# Side-chain swaps in a nanobody against MutT

A leucine on a helix stands out at this binding site, which is otherwise built largely from strands and loops. The target is DNA mismatch repair protein MutT from Chloroflexota, and the binder is a 120-residue nanobody. All structures and binding changes here are computed predictions, not laboratory measurements.

Target sequence: MQNVKVNQLREKENALRPLVGVGVIFIRNGSIFLAKRAGSHGDSTWGSAGGHLEFGESLEDCARREAKEELGVDVGEMTFLCLSNVVDYGVHYVDIEFLGDIGDQTPSVIEENTVTEIGWFPLDDLPETLFTPVRSAVASLRTGSIYYNAMV

Starting nanobody: QLQLVESGGGLVQAGGSLRLSCTASGFALSMGWFRQGPGKEREFVASITVVGGRTYYADSVKGRFTISRDNAKNTLYLQMNSLKSEDTAVYYCAAIDGLRLTDLDEVEYWGKGTRVTVSS

Predicted starting complex, target first:
Amino acid sequence: MQNVKVNQLREKENALRPLVGVGVIFIRNGSIFLAKRAGSHGDSTWGSAGGHLEFGESLEDCARREAKEELGVDVGEMTFLCLSNVVDYGVHYVDIEFLGDIGDQTPSVIEENTVTEIGWFPLDDLPETLFTPVRSAVASLRTGSIYYNAMV
Amino acid sequence: QLQLVESGGGLVQAGGSLRLSCTASGFALSMGWFRQGPGKEREFVASITVVGGRTYYADSVKGRFTISRDNAKNTLYLQMNSLKSEDTAVYYCAAIDGLRLTDLDEVEYWGKGTRVTVSS
């Protein structure tokens, strides 16, 4: 009884609080890497490799873990790009996006239930429907701004 | 392949100024300038990365040259002030898909160069 109630209160507190998302952007030969999302918020939008920050991991470790799980790549050097406060898709995230180096590695779809397509897109010829944190990241690449408040 | 096209070179008197431009066919994380003077090896001049506008300069040009970029236009600039005869060179636009460009062997993409001549 008491353990069930404590667990229910913890779940309610988590439901009332924003989550933290982390993504990582790759650039190669004038193009940005994008992955078409599936099975979560922002379904069918083009996003970056990324996911939820887990308890106890650094932001960089989260980005590396998600890139490996989703795309099978090992991210080397990374640097902070931007932060977005995102209220969209019926969810609230604080999202951190990094620029990351994967050298000449070739991303592939590993987790087919979360990513359905991948591709490299010129920044002047992007898909129409970008995942909102990635829309902020693209604006950051263009303007140098590091903070976005993306509330729909 | 990423293409780089320089412009703005020419003849200028010592103490004068010149602005170089380089237009890229697509986005690059780091862009910069190298130069090759008569009888010399190609050397680093300046570079800028996309994040935070972080810049790097060779000691010989610090305080006289300013690098900048317009990411929306994929265009790199080099403002060269207080020019000296030692600045006479072919200036090459360079780029990499990496976060820092300071060494010749790091360069992934080269332009064809633009000539700058500084007369005494």

Numbering runs sequentially along each chain, without an antibody scheme. Initially, binder F27 and V50 rest against that helix leucine, target L141, while binder N71 hydrogen-bonds to its backbone. Binder L29, V51 and L99 gather around the target's own L99, and binder D97 lies beside target I27, R28 and N29. Each candidate is made from the running best and compared with it.

## V50R

The interface after V50R is predicted to be more stable. Valine simply leans on target L141, whereas arginine hydrogen-bonds to its backbone, a role binder N71 gives up. Binder V51 also gains contact with target L81, and binder D97 bonds to the backbone of target G30, so the benefit may be distributed. The swap is carried forward.

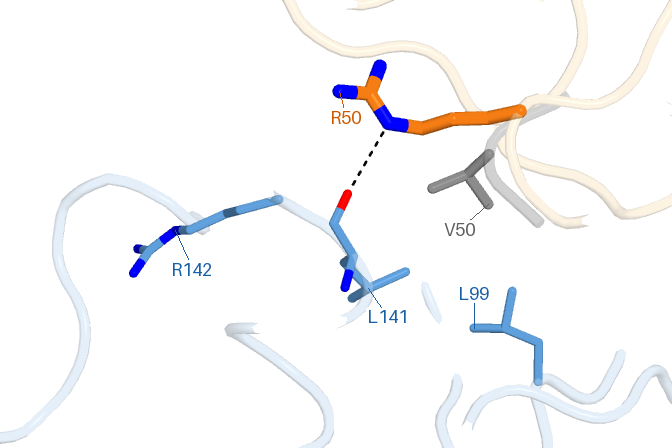
V50R beside target L99, L141 and R142, with the old side chain gray, the new one orange and target residues blue. These views use one predicted model apiece and draw its polar contacts as dashes; the text counts only contacts that most of the models share.

## F27L

The model suggests that F27L leaves affinity far lower than before. The phenylalanine ring lies against target L123 and L141, and with leucine the binder cannot be placed reliably. The smaller side chain probably covers too little of this hydrophobic patch.

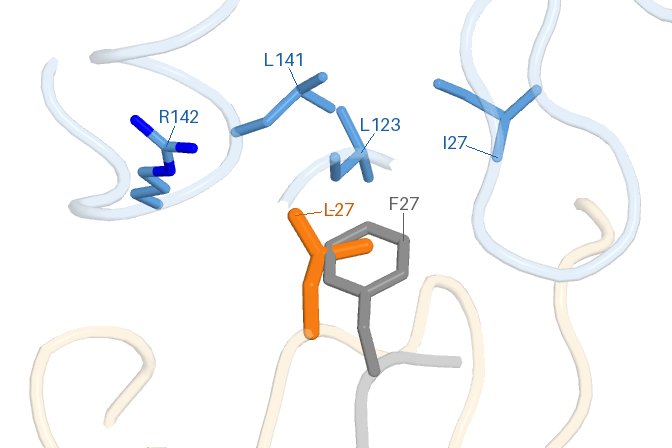
F27L with target I27, L123, L141 and R142.

## V51L

Engineered into the running best, V51L is predicted to loosen binding greatly. Valine nestles against target L81 and L99, while the leucine variant yields no dependable complex. Both are hydrophobic, so the likely problem is leucine's extra length or different branching.

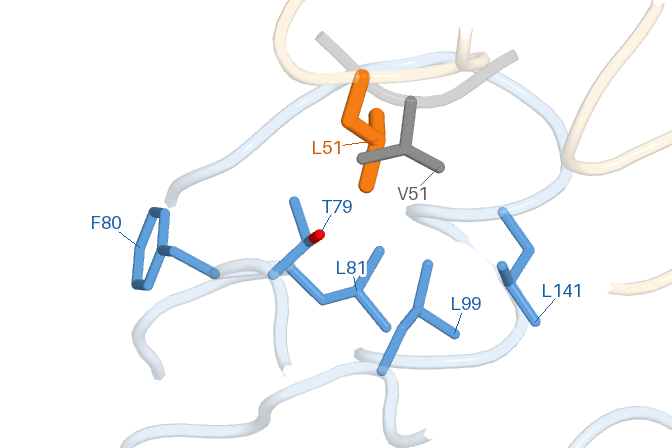
V51L among target T79, F80, L81, L99 and L141.

## F27L, D97Q and L99N

As a result of F27L, D97Q and L99N, much predicted affinity is lost. The swaps alter the ring against target L123, the aspartate bonded to the backbone of target N29 and G30, and the leucine over target M78 and L99. No trustworthy arrangement emerges. F27L alone does similar damage, so the other two cannot be judged.

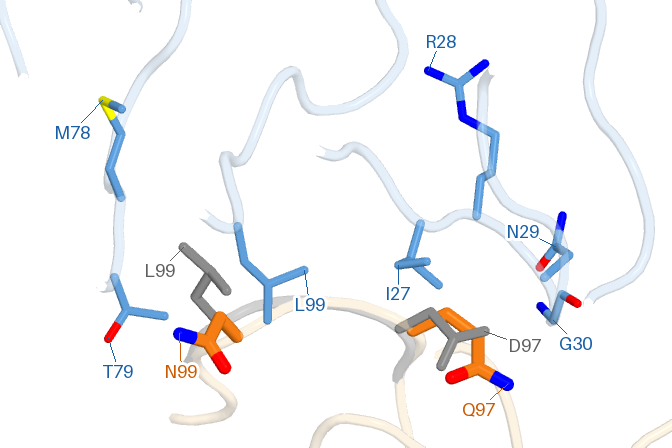
D97Q and L99N, laid onto the earlier design's pose, near target I27 to G30, M78, T79 and L99.

## G52R

G52R is likely a large improvement. Glycine has no lasting contact, but arginine reaches target F80, resting against it and hydrogen-bonding to its backbone. A long hydrogen-bond donor plausibly extends the interface along this strand, outweighing lost contacts such as binder V51 with target L99. This becomes the running best.

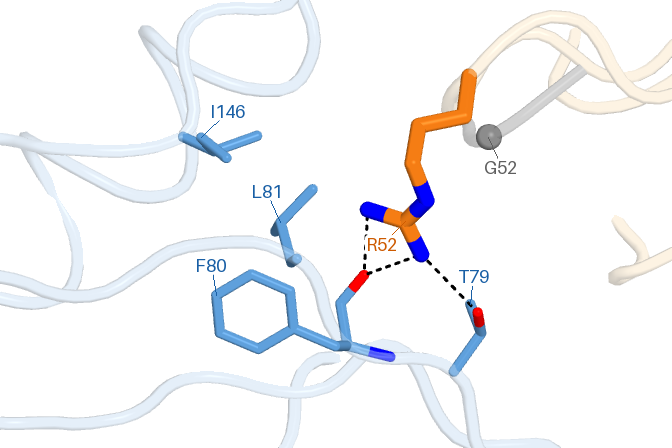
G52R beside target T79, F80, L81 and I146.

## A28V, I96T and L99F

After A28V, I96T and L99F, the binder is expected to gain affinity. Binder positions 28 and 96 make no steady contact before or after. Binder F99 keeps the leucine's contacts with target E77, M78 and L99 and adds target T79, G100 and D101, although binder R52 stops packing against target F80. A broad ring covering the strands is an appealing explanation, but the swaps are not separated. All three are kept.

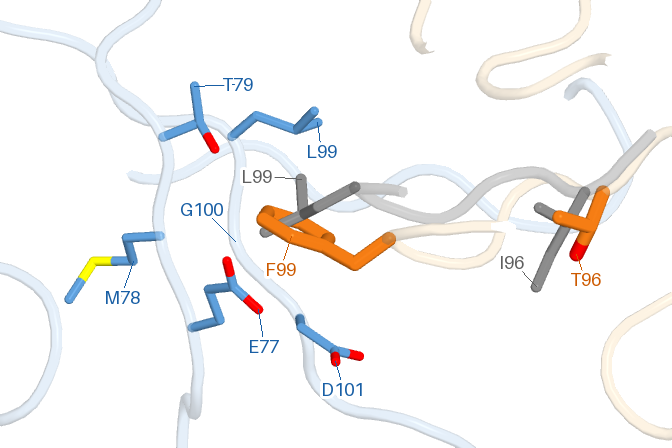
L99F and I96T with target E77 to T79 and L99 to D101.

## L29F, F99L and R100Y

The modelled interface after L29F, F99L and R100Y is far less stable. Beforehand, binder L29 touches target I27 and L99, binder F99 spans the strands, and binder R100 forms a salt bridge with target E77. The variant has no reliable placement. Crowding, reduced coverage and the missing charge could each contribute.

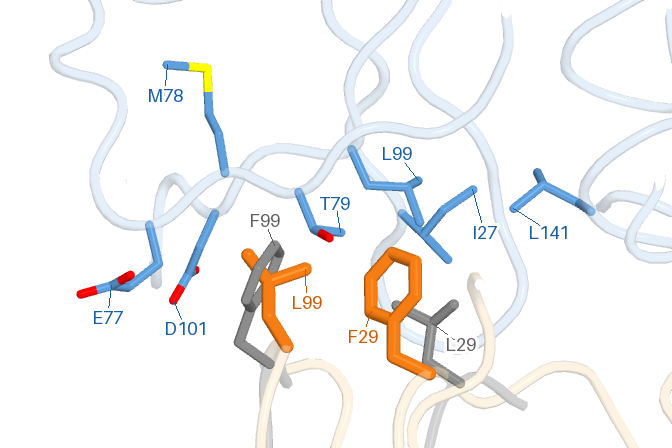
F99L and L29F near target I27, E77, M78, L99 and L141.

## L29I

The model suggests that L29I leaves affinity much lower. Leucine reaches both target I27 and L99, but isoleucine retains only I27, and binder V51 also loses target L99. The two side chains are isomers, which points to shape: branching nearer the backbone seems to fit poorly here.

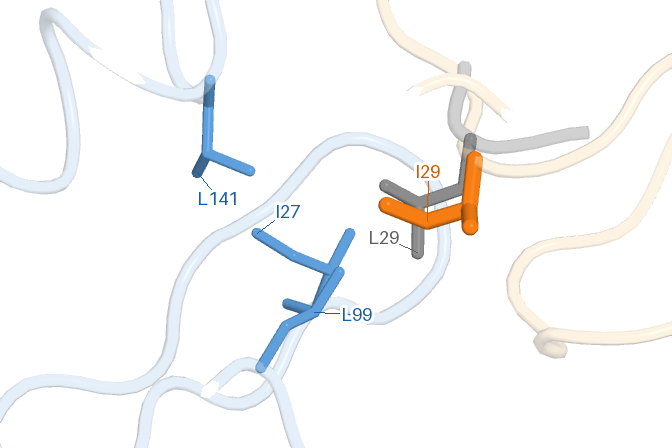
L29I with target I27, L99 and L141.

## S30N, R54K, G98K and D105S

Together, S30N, R54K, G98K and D105S are predicted to tighten binding. Binder R54 only grazes target E77 and T79, and none of the four new residues holds a steady contact. Binder F99 even loses target T79. The contacts do not explain the gain, but all four swaps join the running best.

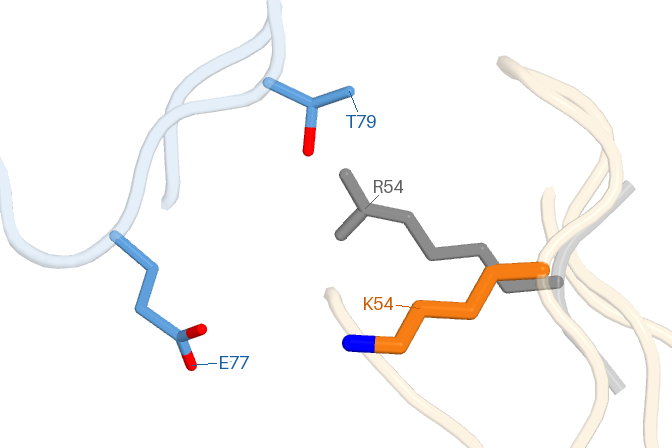
R54K near target E77 and T79.

## D103S

With D103S, predicted affinity is essentially neither gained nor lost. Neither aspartate nor serine engages the target consistently, so this charge appears to matter little. The running best keeps D103.

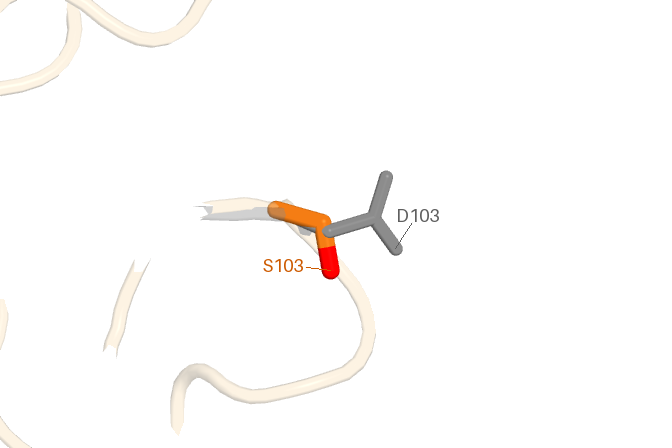
D103S, with no target residue close enough to draw.

## L29M

L29M is likely a wash. Methionine preserves contact with target I27 and L99 and adds target L141, while binder D97 loses its packing against target R28. A flexible chain can apparently follow leucine's path where isoleucine cannot, but the added contact brings no clear benefit. The binder keeps L29.

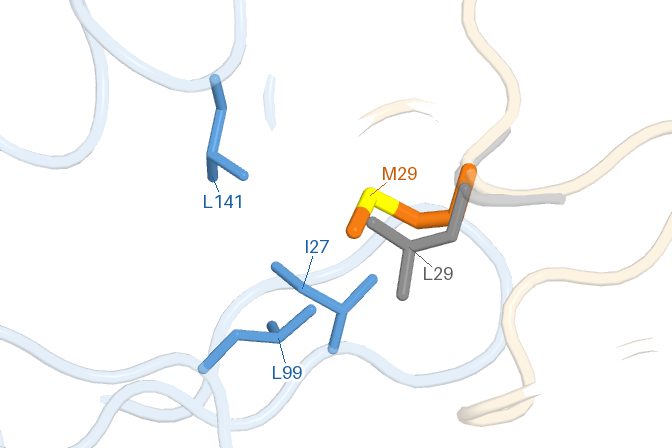
L29M among target I27, L99 and L141.

## R50Q

After R50Q, the binder is expected to lose affinity relative to the running best. Both side chains hydrogen-bond to the backbone of target L141, so that bond alone does not explain the difference. Arginine's charge or reach may matter, and it stays.

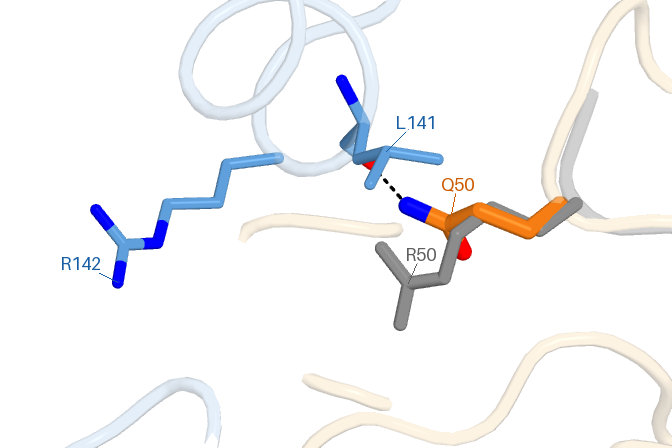
R50Q beside target L141 and R142.

## F27W, R52N, F99N and E108Y

The computed interface after F27W, R52N, F99N and E108Y is much less stable. Binder W27 adds a bond to the backbone of target L141, binder N52 settles against target T79, and binder position 108 still only brushes target N29. Binder N99 bonds to the backbone of target E77 but gives up target M78, L99 and G100, and the salt bridge from binder R100 disappears. The new hydrogen bonds seemingly cannot repay these losses.

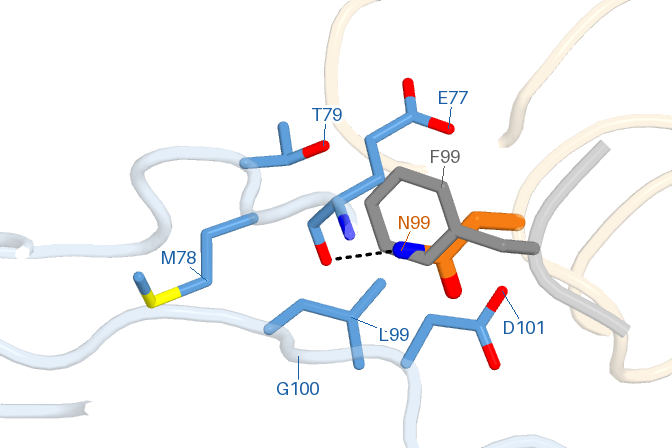
F99N with target E77 to T79 and L99 to D101.

## F27Y, V51Y and F99S

The model suggests that F27Y, V51Y and F99S leave affinity far lower. The original residues all cover hydrophobic target side chains, including L123, L81 and L99, and the variant finds no convincing binding position. Tyrosine may be too bulky at binder position 51 and serine too small at 99, though neither effect is isolated.

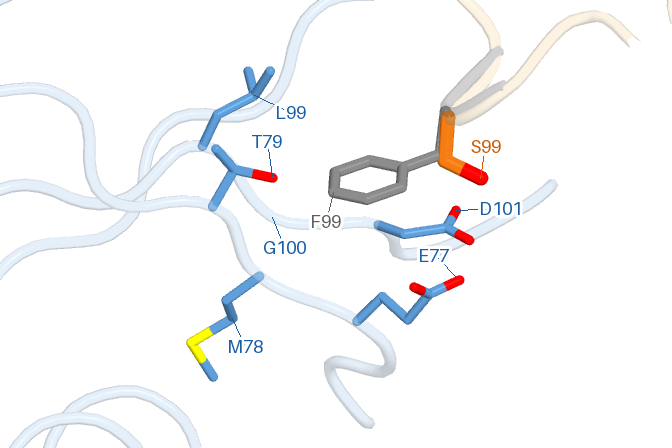
F99S, laid onto the earlier design's pose, near target E77 to T79 and L99 to D101.

## L29I, R50K, F99W and E108D

Built into the running best, L29I, R50K, F99W and E108D sharply loosen predicted binding. Binder I29 again misses target L99, and binder K50 touches target L141 without arginine's hydrogen bond. Binder W99 covers the strands and bonds to target E77, while binder position 108 stays marginal. L29I is very costly alone, so this says little about the tryptophan.

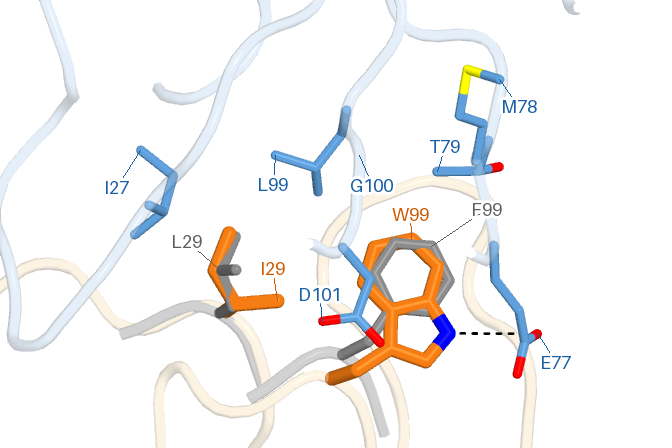
F99W and L29I with target I27, E77 to T79 and L99 to D101.

## F27W, F99R and Y109N

As a result of F27W, F99R and Y109N, a great deal of modelled affinity is lost. Binder R99 forms a salt bridge with target D101 but abandons the ring's other contacts. Binder W27 adds target I27 and a bond to the backbone of target L141, while binder L29 loses target I27, perhaps displaced by the larger ring. Binder N109 lacks tyrosine's faint touch on target N29. Again, polar gains appear not to offset lost packing.

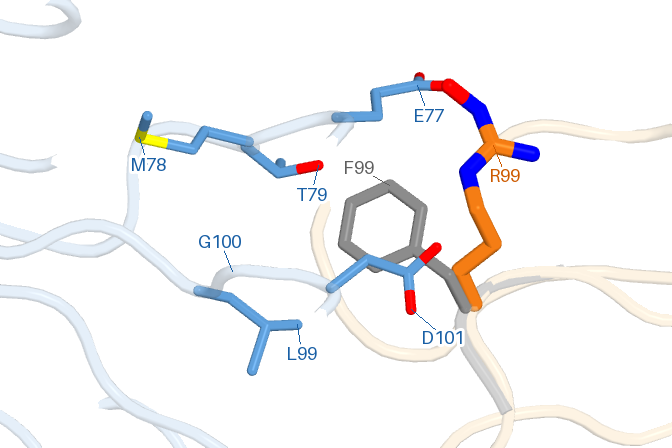
F99R near target E77 to T79 and L99 to D101.

## F27Y, R52T and E108Y

The combination of F27Y, R52T and E108Y is likely a major setback. Binder Y27 keeps the ring's contacts and bonds to the backbone of target L141, and binder Y108 remains peripheral. Binder R52 by now only skims target T79 to L81, G144 and I146; threonine skims T79 alone. Binder V51 also loses target L99. These modest changes do not clearly account for so large a drop.

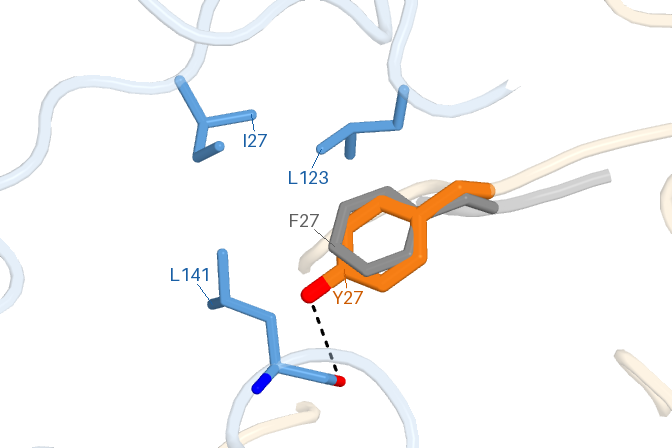
F27Y beside target I27, L123 and L141.

## Y109W

After Y109W, the binder is expected to show about the same affinity as the running best. Tryptophan rests against target N29, which tyrosine hardly reaches. Covering more of this polar loop residue apparently adds little, and the swap is not kept.

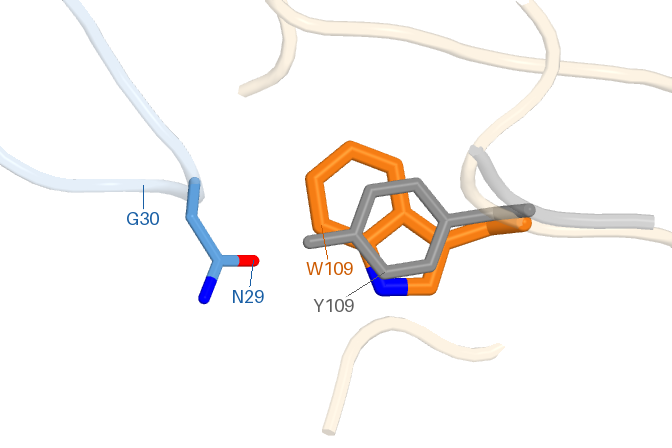
Y109W near target N29 and G30.

## The resulting design

The overall best carries A28V, S30N, V50R, G52R, R54K, I96T, G98K, L99F and D105S. Its interface is modelled with confidence, and its predicted binding is far better than the starting nanobody's.

Final sequence: QLQLVESGGGLVQAGGSLRLSCTASGFVLNMGWFRQGPGKEREFVASITRVRGKTYYADSVKGRFTISRDNAKNTLYLQMNSLKSEDTAVYYCAATDKFRLTDLSEVEYWGKGTRVTVSS

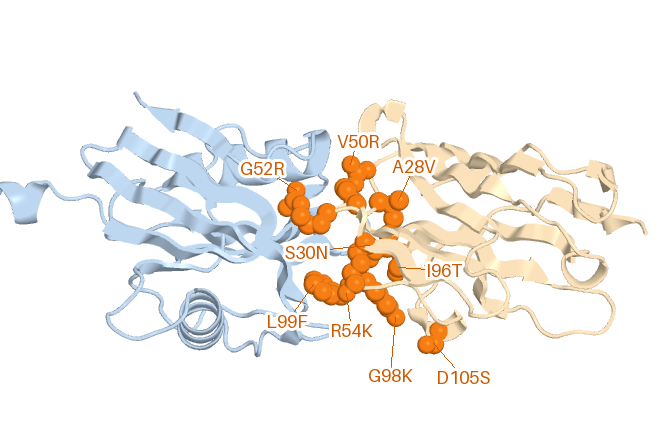
The whole final complex, with the target pale blue, the binder pale orange and side chains that differ from the start as orange spheres.

## What this target wants from a binder

The predictions favor closely fitted hydrophobic side chains. On the binder, that means phenylalanine at 27 against target L123 and L141, leucine or methionine at 29 across target I27 and L99, and compact valine at 51 beside target L81. Phenylalanine at binder position 99 covers the strands, though its support comes only from combined swaps.

Around this core, they favor arginine at binder position 50, bonded to the backbone of target L141, and at 52, even though its final contacts are light. Binder D97 bonds to the backbone of target N29 and G30, and binder R100 pairs with target E77. Both look worth keeping, although neither is tested alone.

The predictions disfavor shrinking binder F27 to leucine, placing isoleucine at 29, lengthening V51 to leucine or replacing R50 with glutamine. Combinations that trade hydrophobic coverage for new hydrogen bonds or a salt bridge also fare poorly.